# Shaping a nanobody interface with a Streptomyces MarR family regulator

The target was a MarR family transcriptional regulator from Streptomyces, possibly represented here by a single domain. The site considered spanned helices, loops and strands.

Target sequence: MTGSASSQRAALENAVRLYGGYWDTVRGLHTLRDAGHEPQQKHTRRILRGLANDGLLVKVEDRPVRYRAVRTD

Starting nanobody (VHH) sequence: EVQLVESGGGVVQPGGSLRLSCAASGFTVSREDLAWYRQAAGIERELIASILNRGSIFYVDSVKGRFTISRDNSENTMYLQMNSLRAEDTGLYYCARDNWFVEEREYWGQGTLVTVSS

All structures and outcomes were computed, and no binding was measured. Residues were numbered sequentially along each chain, without an antibody numbering scheme. Each candidate carried substitutions in the binder and was compared with the reference, the best design up to that point.

## CDR3 contacts

The first candidate carried Asp98Leu in CDR3. The starting nanobody could not be placed reliably on the target, so Asp98 had no assignable contacts. Predicted binding was greatly improved, and the candidate became the reference. Leu98 rested against target Val26, suggesting that this nonpolar patch suited a hydrocarbon side chain better than a carboxylate, which is costly to bury.

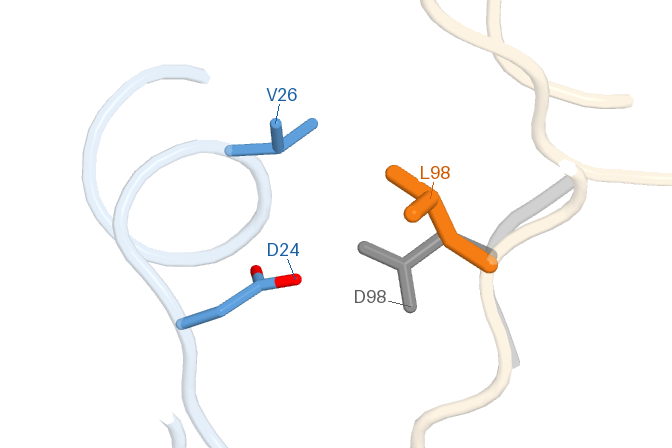
Asp98Leu with target Asp24 and Val26, showing the old side chain in gray, the new one in orange and target residues in blue. Throughout, dashed lines are the polar contacts of just the one model drawn; the text goes by what most predictions agree on, which may be fewer bonds.

In Glu103Asp/Glu106Met, the first glutamate had only grazed target Tyr22, while the second had lain against target Arg66, close to the acidic Asp24 and Glu61. The pair improved predicted binding and was carried forward. Asp103 packed against Tyr22 and hydrogen-bonded to it, Met106 kept the Arg66 contact, and binder Trp100 lost its packing with Tyr22. The new bond, relief of charge repulsion, or both could have been responsible.

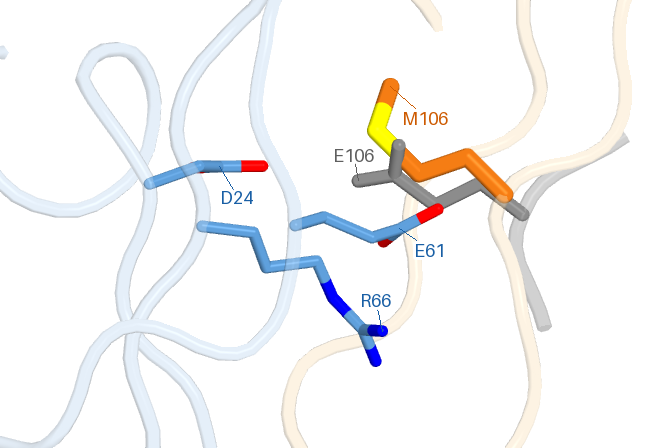
Glu106Met with target Asp24, Glu61 and Arg66.

Trp100Tyr altered a residue that shared a backbone hydrogen bond with target Tyr22, bonded to Asp24 and lay across Asp24, Val26 and Arg27. Predicted binding was reduced, so tryptophan stayed. Tyrosine kept both bonds and added Tyr22 packing and a bond to the Arg27 backbone, but no longer reached Val26. Binder Leu47, Asp61 and Asp103 also lost their bonds to target Gln41, Gln40 and Tyr22, respectively. The smaller ring may have seated the nanobody less well.

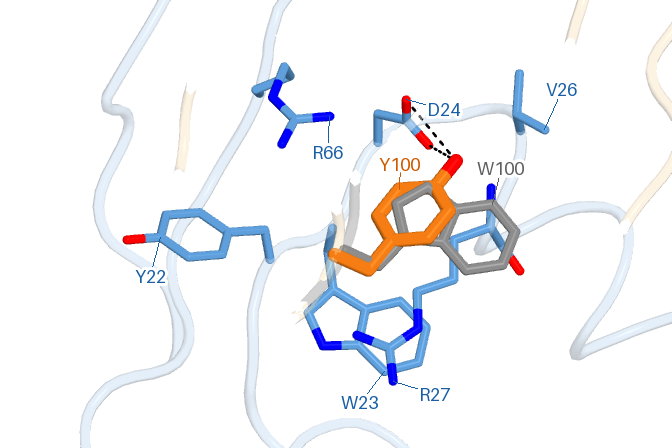
Trp100Tyr among target Tyr22, Trp23, Asp24, Val26, Arg27 and Arg66.

Glu104Pro replaced a residue whose backbone bonded to target Arg66. This reduced predicted binding and was set aside. Proline preserved the bond and met target Tyr22, but binder Asp103 lost both its bond and its packing with that tyrosine, perhaps because the rigid proline reshaped the loop.

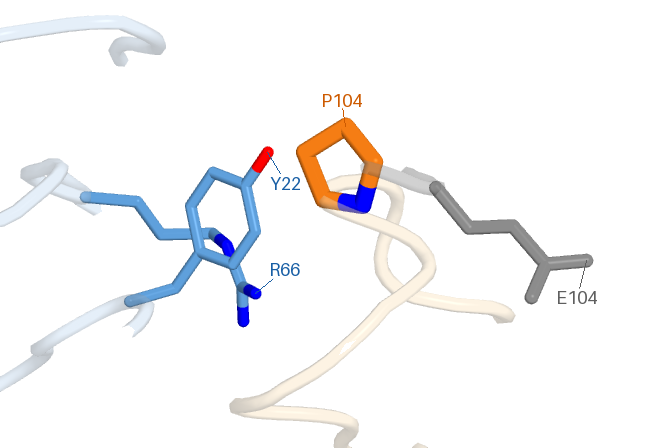
Glu104Pro beside target Tyr22 and Arg66.

## CDR2 at target Arg33

The next candidate, Ile57Trp, changed a CDR2 residue that bonded to target Arg33 through its backbone. With predicted binding reduced, the reference stood. The backbone bond survived, but neighbouring Ser56 in the binder lost its own bond to Arg33, possibly through a local adjustment to the bulky indole.

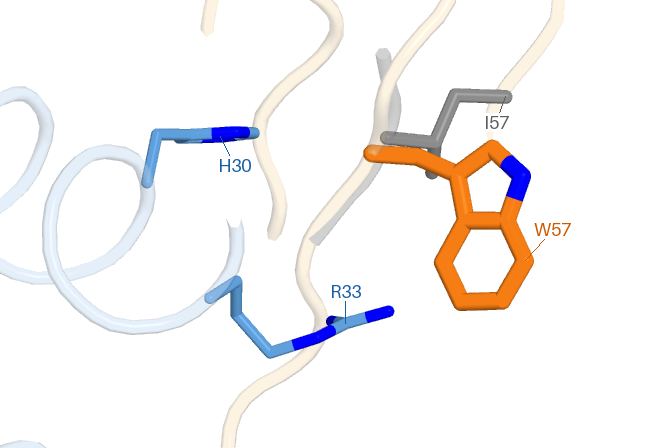
Ile57Trp with target His30 and Arg33.

## CDR3 around target Glu61 and Tyr22

Met106Thr exchanged the side chain lying against target Arg66 for a short, polar one. Predicted binding was improved, making this the new reference. Thr106 hydrogen-bonded to target Glu61 through both backbone and side chain, while binder Arg45 gained contact with target Pro64, and binder Phe101 with target Arg27. A hydroxyl donor probably suited this acidic neighbourhood better than either methionine or the original glutamate.

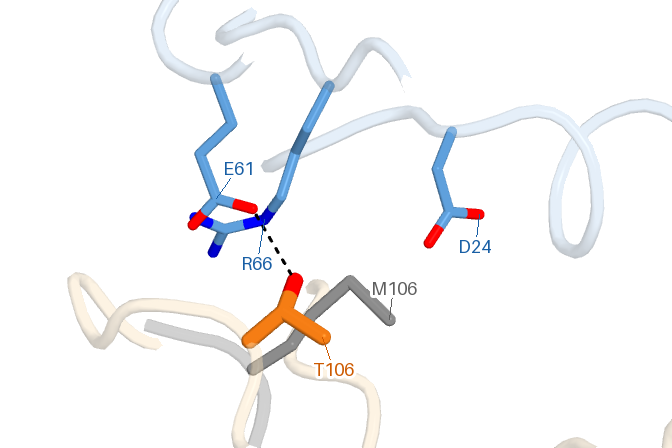
Met106Thr with target Asp24, Glu61 and Arg66.

Asp103Leu placed a hydrocarbon where aspartate had touched and hydrogen-bonded to target Tyr22. A large reduction in predicted binding followed, and aspartate was retained. Leucine contacted target Tyr22, Glu61 and Arg66, but its side chain could not accept a hydrogen bond. Among other losses, binder Trp100 no longer bonded to target Asp24. Extra packing apparently could not replace polar pairing here.

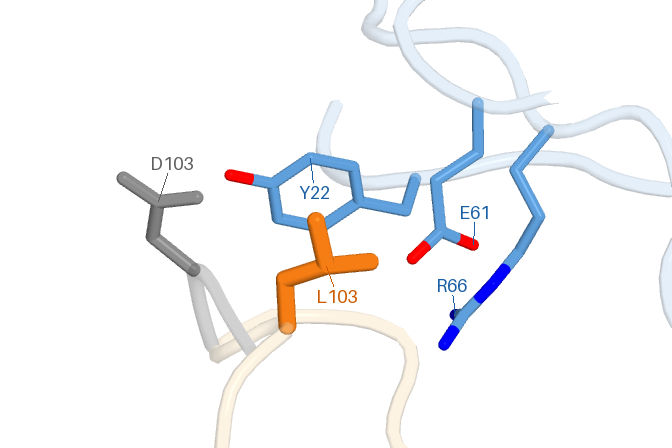
Asp103Leu with target Tyr22, Glu61 and Arg66.

Trp100Val put a small branched side chain in place of the indole spanning target Asp24, Val26 and Arg27. Predicted binding was sharply reduced, and the candidate was dropped. Valine kept the backbone bond with target Tyr22 and touched Tyr22 and Arg27, but lost Asp24 and Val26, presumably for lack of reach and a side-chain donor.

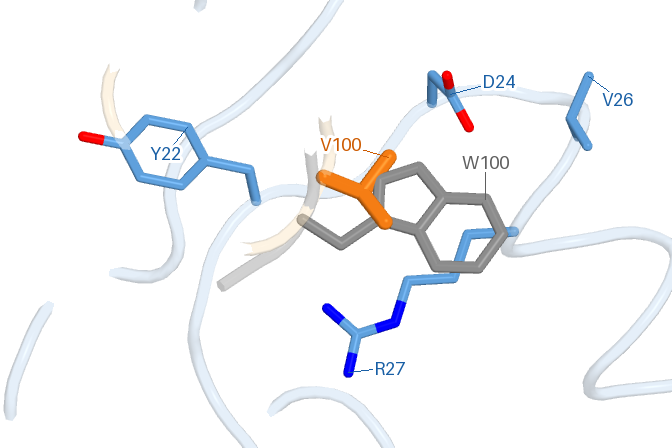
Trp100Val with target Tyr22, Asp24, Val26 and Arg27.

## The helical face and target Arg66

Phe58Trp/Trp100Asp changed the same indole together with the CDR2 ring that covered target Leu29, His30 and Arg33. Predicted binding was greatly reduced, and neither substitution was kept. No reliable complex emerged, so their effects could not be separated, although an aspartate near target Asp24 might have been repelled.

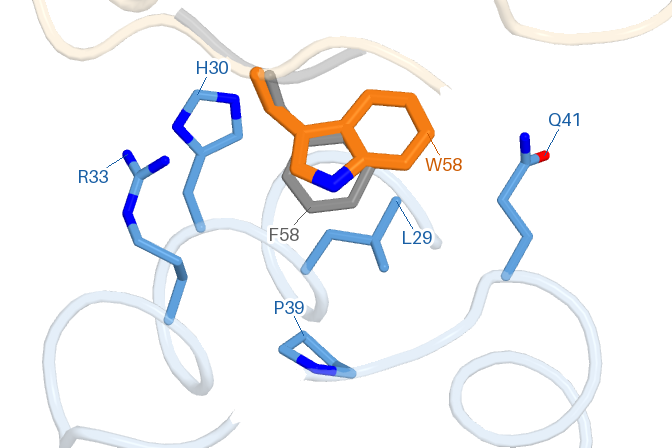
Phe58Trp with target Leu29, His30, Arg33, Pro39 and Gln41.

Asn99Trp enlarged a CDR3 residue whose backbone bonded to target Arg66. It markedly reduced predicted binding, leaving the reference in place. The bond persisted, binder Trp100 gained packing with target Tyre22, and binder Arg45 parted from target Pro64. These modest shifts did not explain so large an effect.

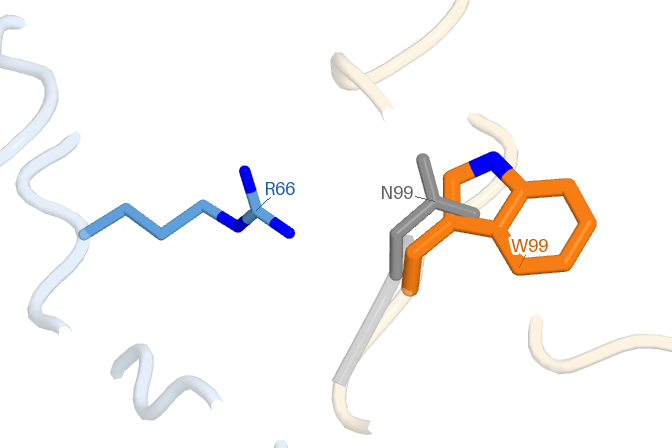
Asn99Trp beside target Arg66.

In CDR2, Leu52Ala shortened a side chain resting on target His30. The candidate showed strongly reduced predicted binding and was discarded. Alanine still touched His30, but binder Phe58 no longer did, and the contacts of binder Ser56 with target Arg33 and binder Arg45 with target Pro64 disappeared. Leucine may therefore have helped position its neighbours against the helix.

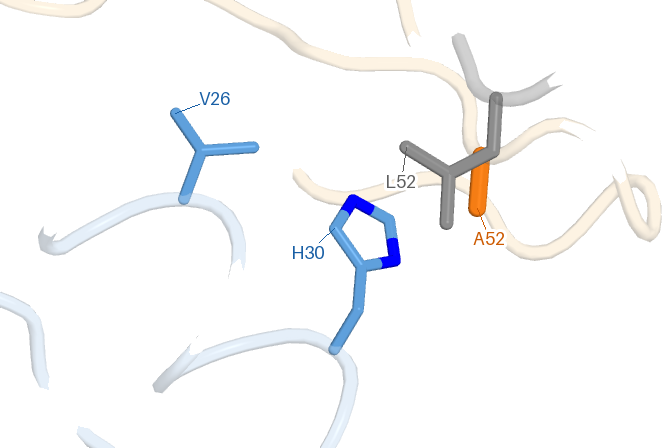
Leu52Ala with target Val26 and His30.

Ile57Gln/Phe101Glu involved the isoleucine whose backbone bonded to target Arg33 and the phenylalanine lying against target Arg27. Together they greatly reduced predicted binding and were not adopted. Gln57 kept the backbone bond, whereas Glu101 left Arg27 and merely brushed target Tyr22. Lost aromatic packing was a plausible cause, though neither substitution was tested alone.

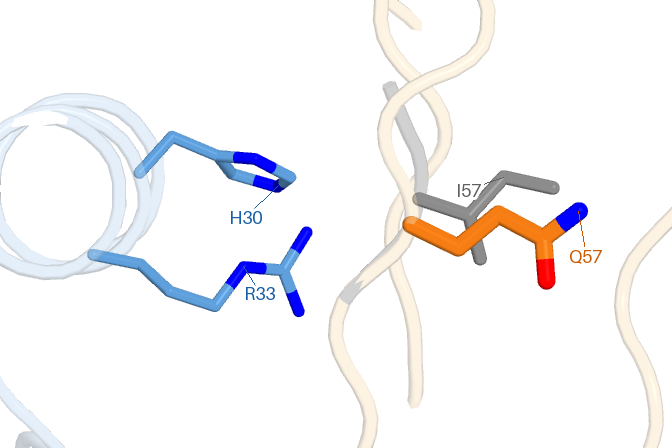
Ile57Gln with target His30 and Arg33.

Asn99Asp added a negative charge, with little change in size, to a residue bonded through its backbone to target Arg66. Predicted binding was reduced, and asparagine remained. The bond again survived, but binder Phe101 lost contact with target Arg27. Both replacements at position 99 may have disturbed the conformation of the loop.

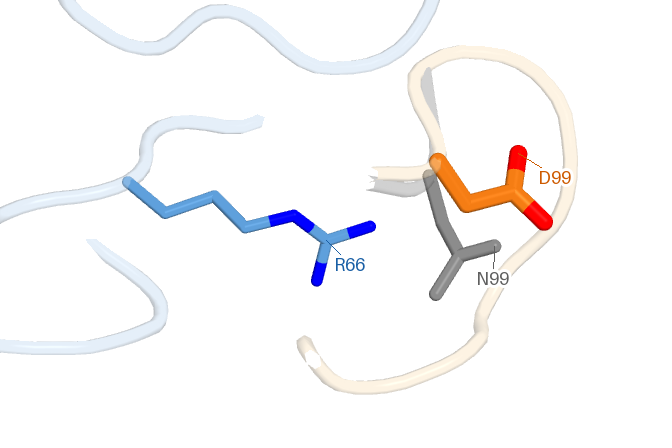
Asn99Asp beside target Arg66.

Trp100Gln offered a flexible amide in place of the ring covering target Asp24, Val26 and Arg27. The reduction in predicted binding was large, and the reference held. Glutamine made only glancing contact with target Tyr22 and Arg66, while binder Phe101 left target Arg27 and binder Tyr37 and Arg45 left target Pro64. Hydrogen-bonding capacity without a broad ring seemed insufficient.

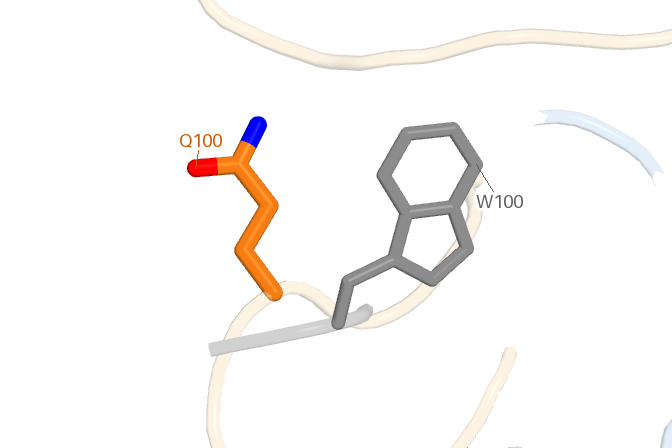
Trp100Gln, with the old binder laid onto the new pose and no target residue near enough to draw.

Glu104His returned to the other CDR3 position with a backbone bond to target Arg66. Predicted binding was reduced, so glutamate was kept. Histidine maintained the bond, and binder Trp100 gained packing with target Tyre22, leaving no clear explanation in the contacts.

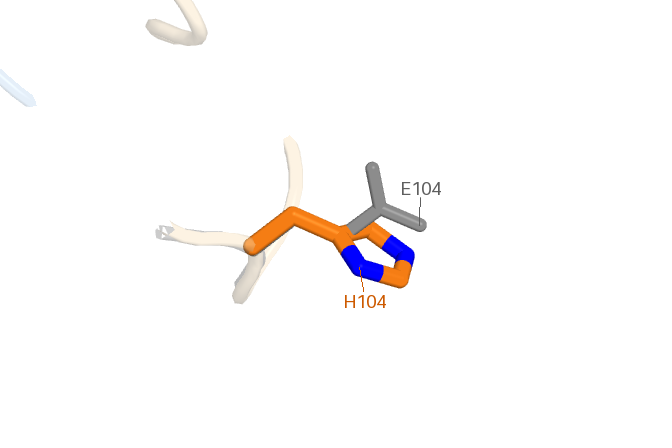
Glu104His, with no target residue close enough to be shown.

Phe58Tyr/Trp100Arg added a hydroxyl to the ring on target Leu29, His30 and Arg33, and replaced the indole on target Asp24, Val26 and Arg27 with a cation. Predicted binding was severely reduced, and the pair was rejected. The nanobody had no dependable placement. Given the single substitutions at position 100, losing tryptophan probably contributed, but the effect of Tyr58 remained unknown.

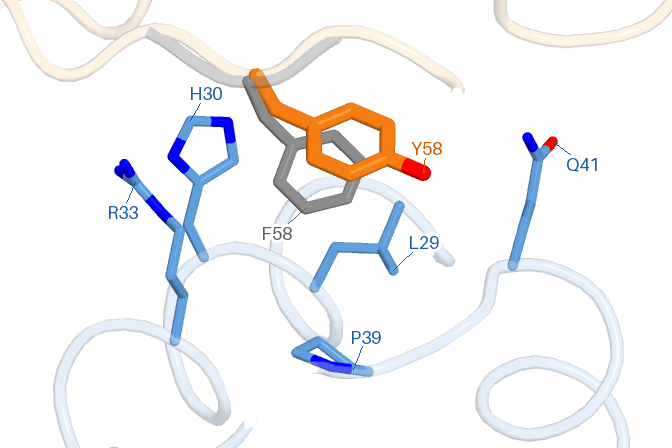
Phe58Tyr with target Leu29, His30, Arg33, Pro39 and Gln41.

## The interface as a whole

The best design carried Asp98Leu/Glu103Asp/Glu106Thr. Its interface was modelled with confidence, and its predicted binding was greatly improved over the start.

Final sequence: EVQLVESGGGVVQPGGSLRLSCAASGFTVSREDLAWYRQAAGIERELIASILNRGSIFYVDSVKGRFTISRDNSENTMYLQMNSLRAEDTGLYYCARLNWFVDERTYWGQGTLVTVSS

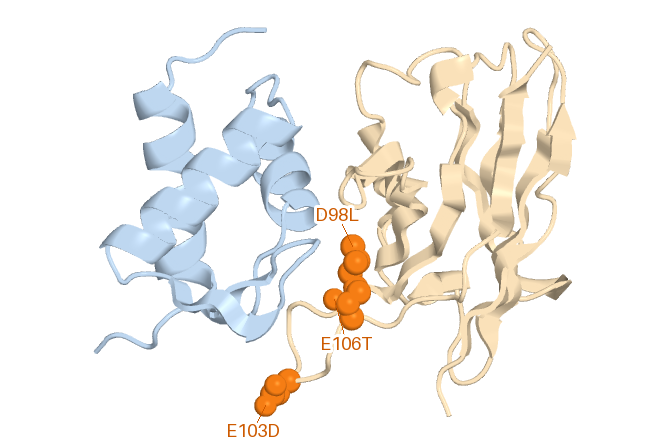
The final complex, with the target in pale blue, the binder in pale orange and side chains differing from the start as orange spheres.

In CDR3, the predictions favored a nonpolar Leu98 on target Val26 and the broad indole of Trp100 across target Asp24, Val26 and Arg27. They also favored short polar partners, with Asp103 bonding to target Tyr22 and Thr106 to target Glu61. In CDR2, the bulk of Leu52 was preferred at target His30. Binder Phe58 and Phe101 supplied aromatic packing on the helical face, although neither was varied alone. Untested contacts completed the interface, including salt bridges from binder Glu44 and Arg54 to target Arg63 and Asp34, respectively, and framework packing around target Pro64.

The predictions argued against replacing binder Trp100, trimming Leu52, putting leucine at position 103, or leaving an acid at position 98 and possibly at 106. They also favored retaining binder Ile57, Asn99 and Glu104, whose side chains were not freely interchangeable even though these residues bonded to the target through their backbones.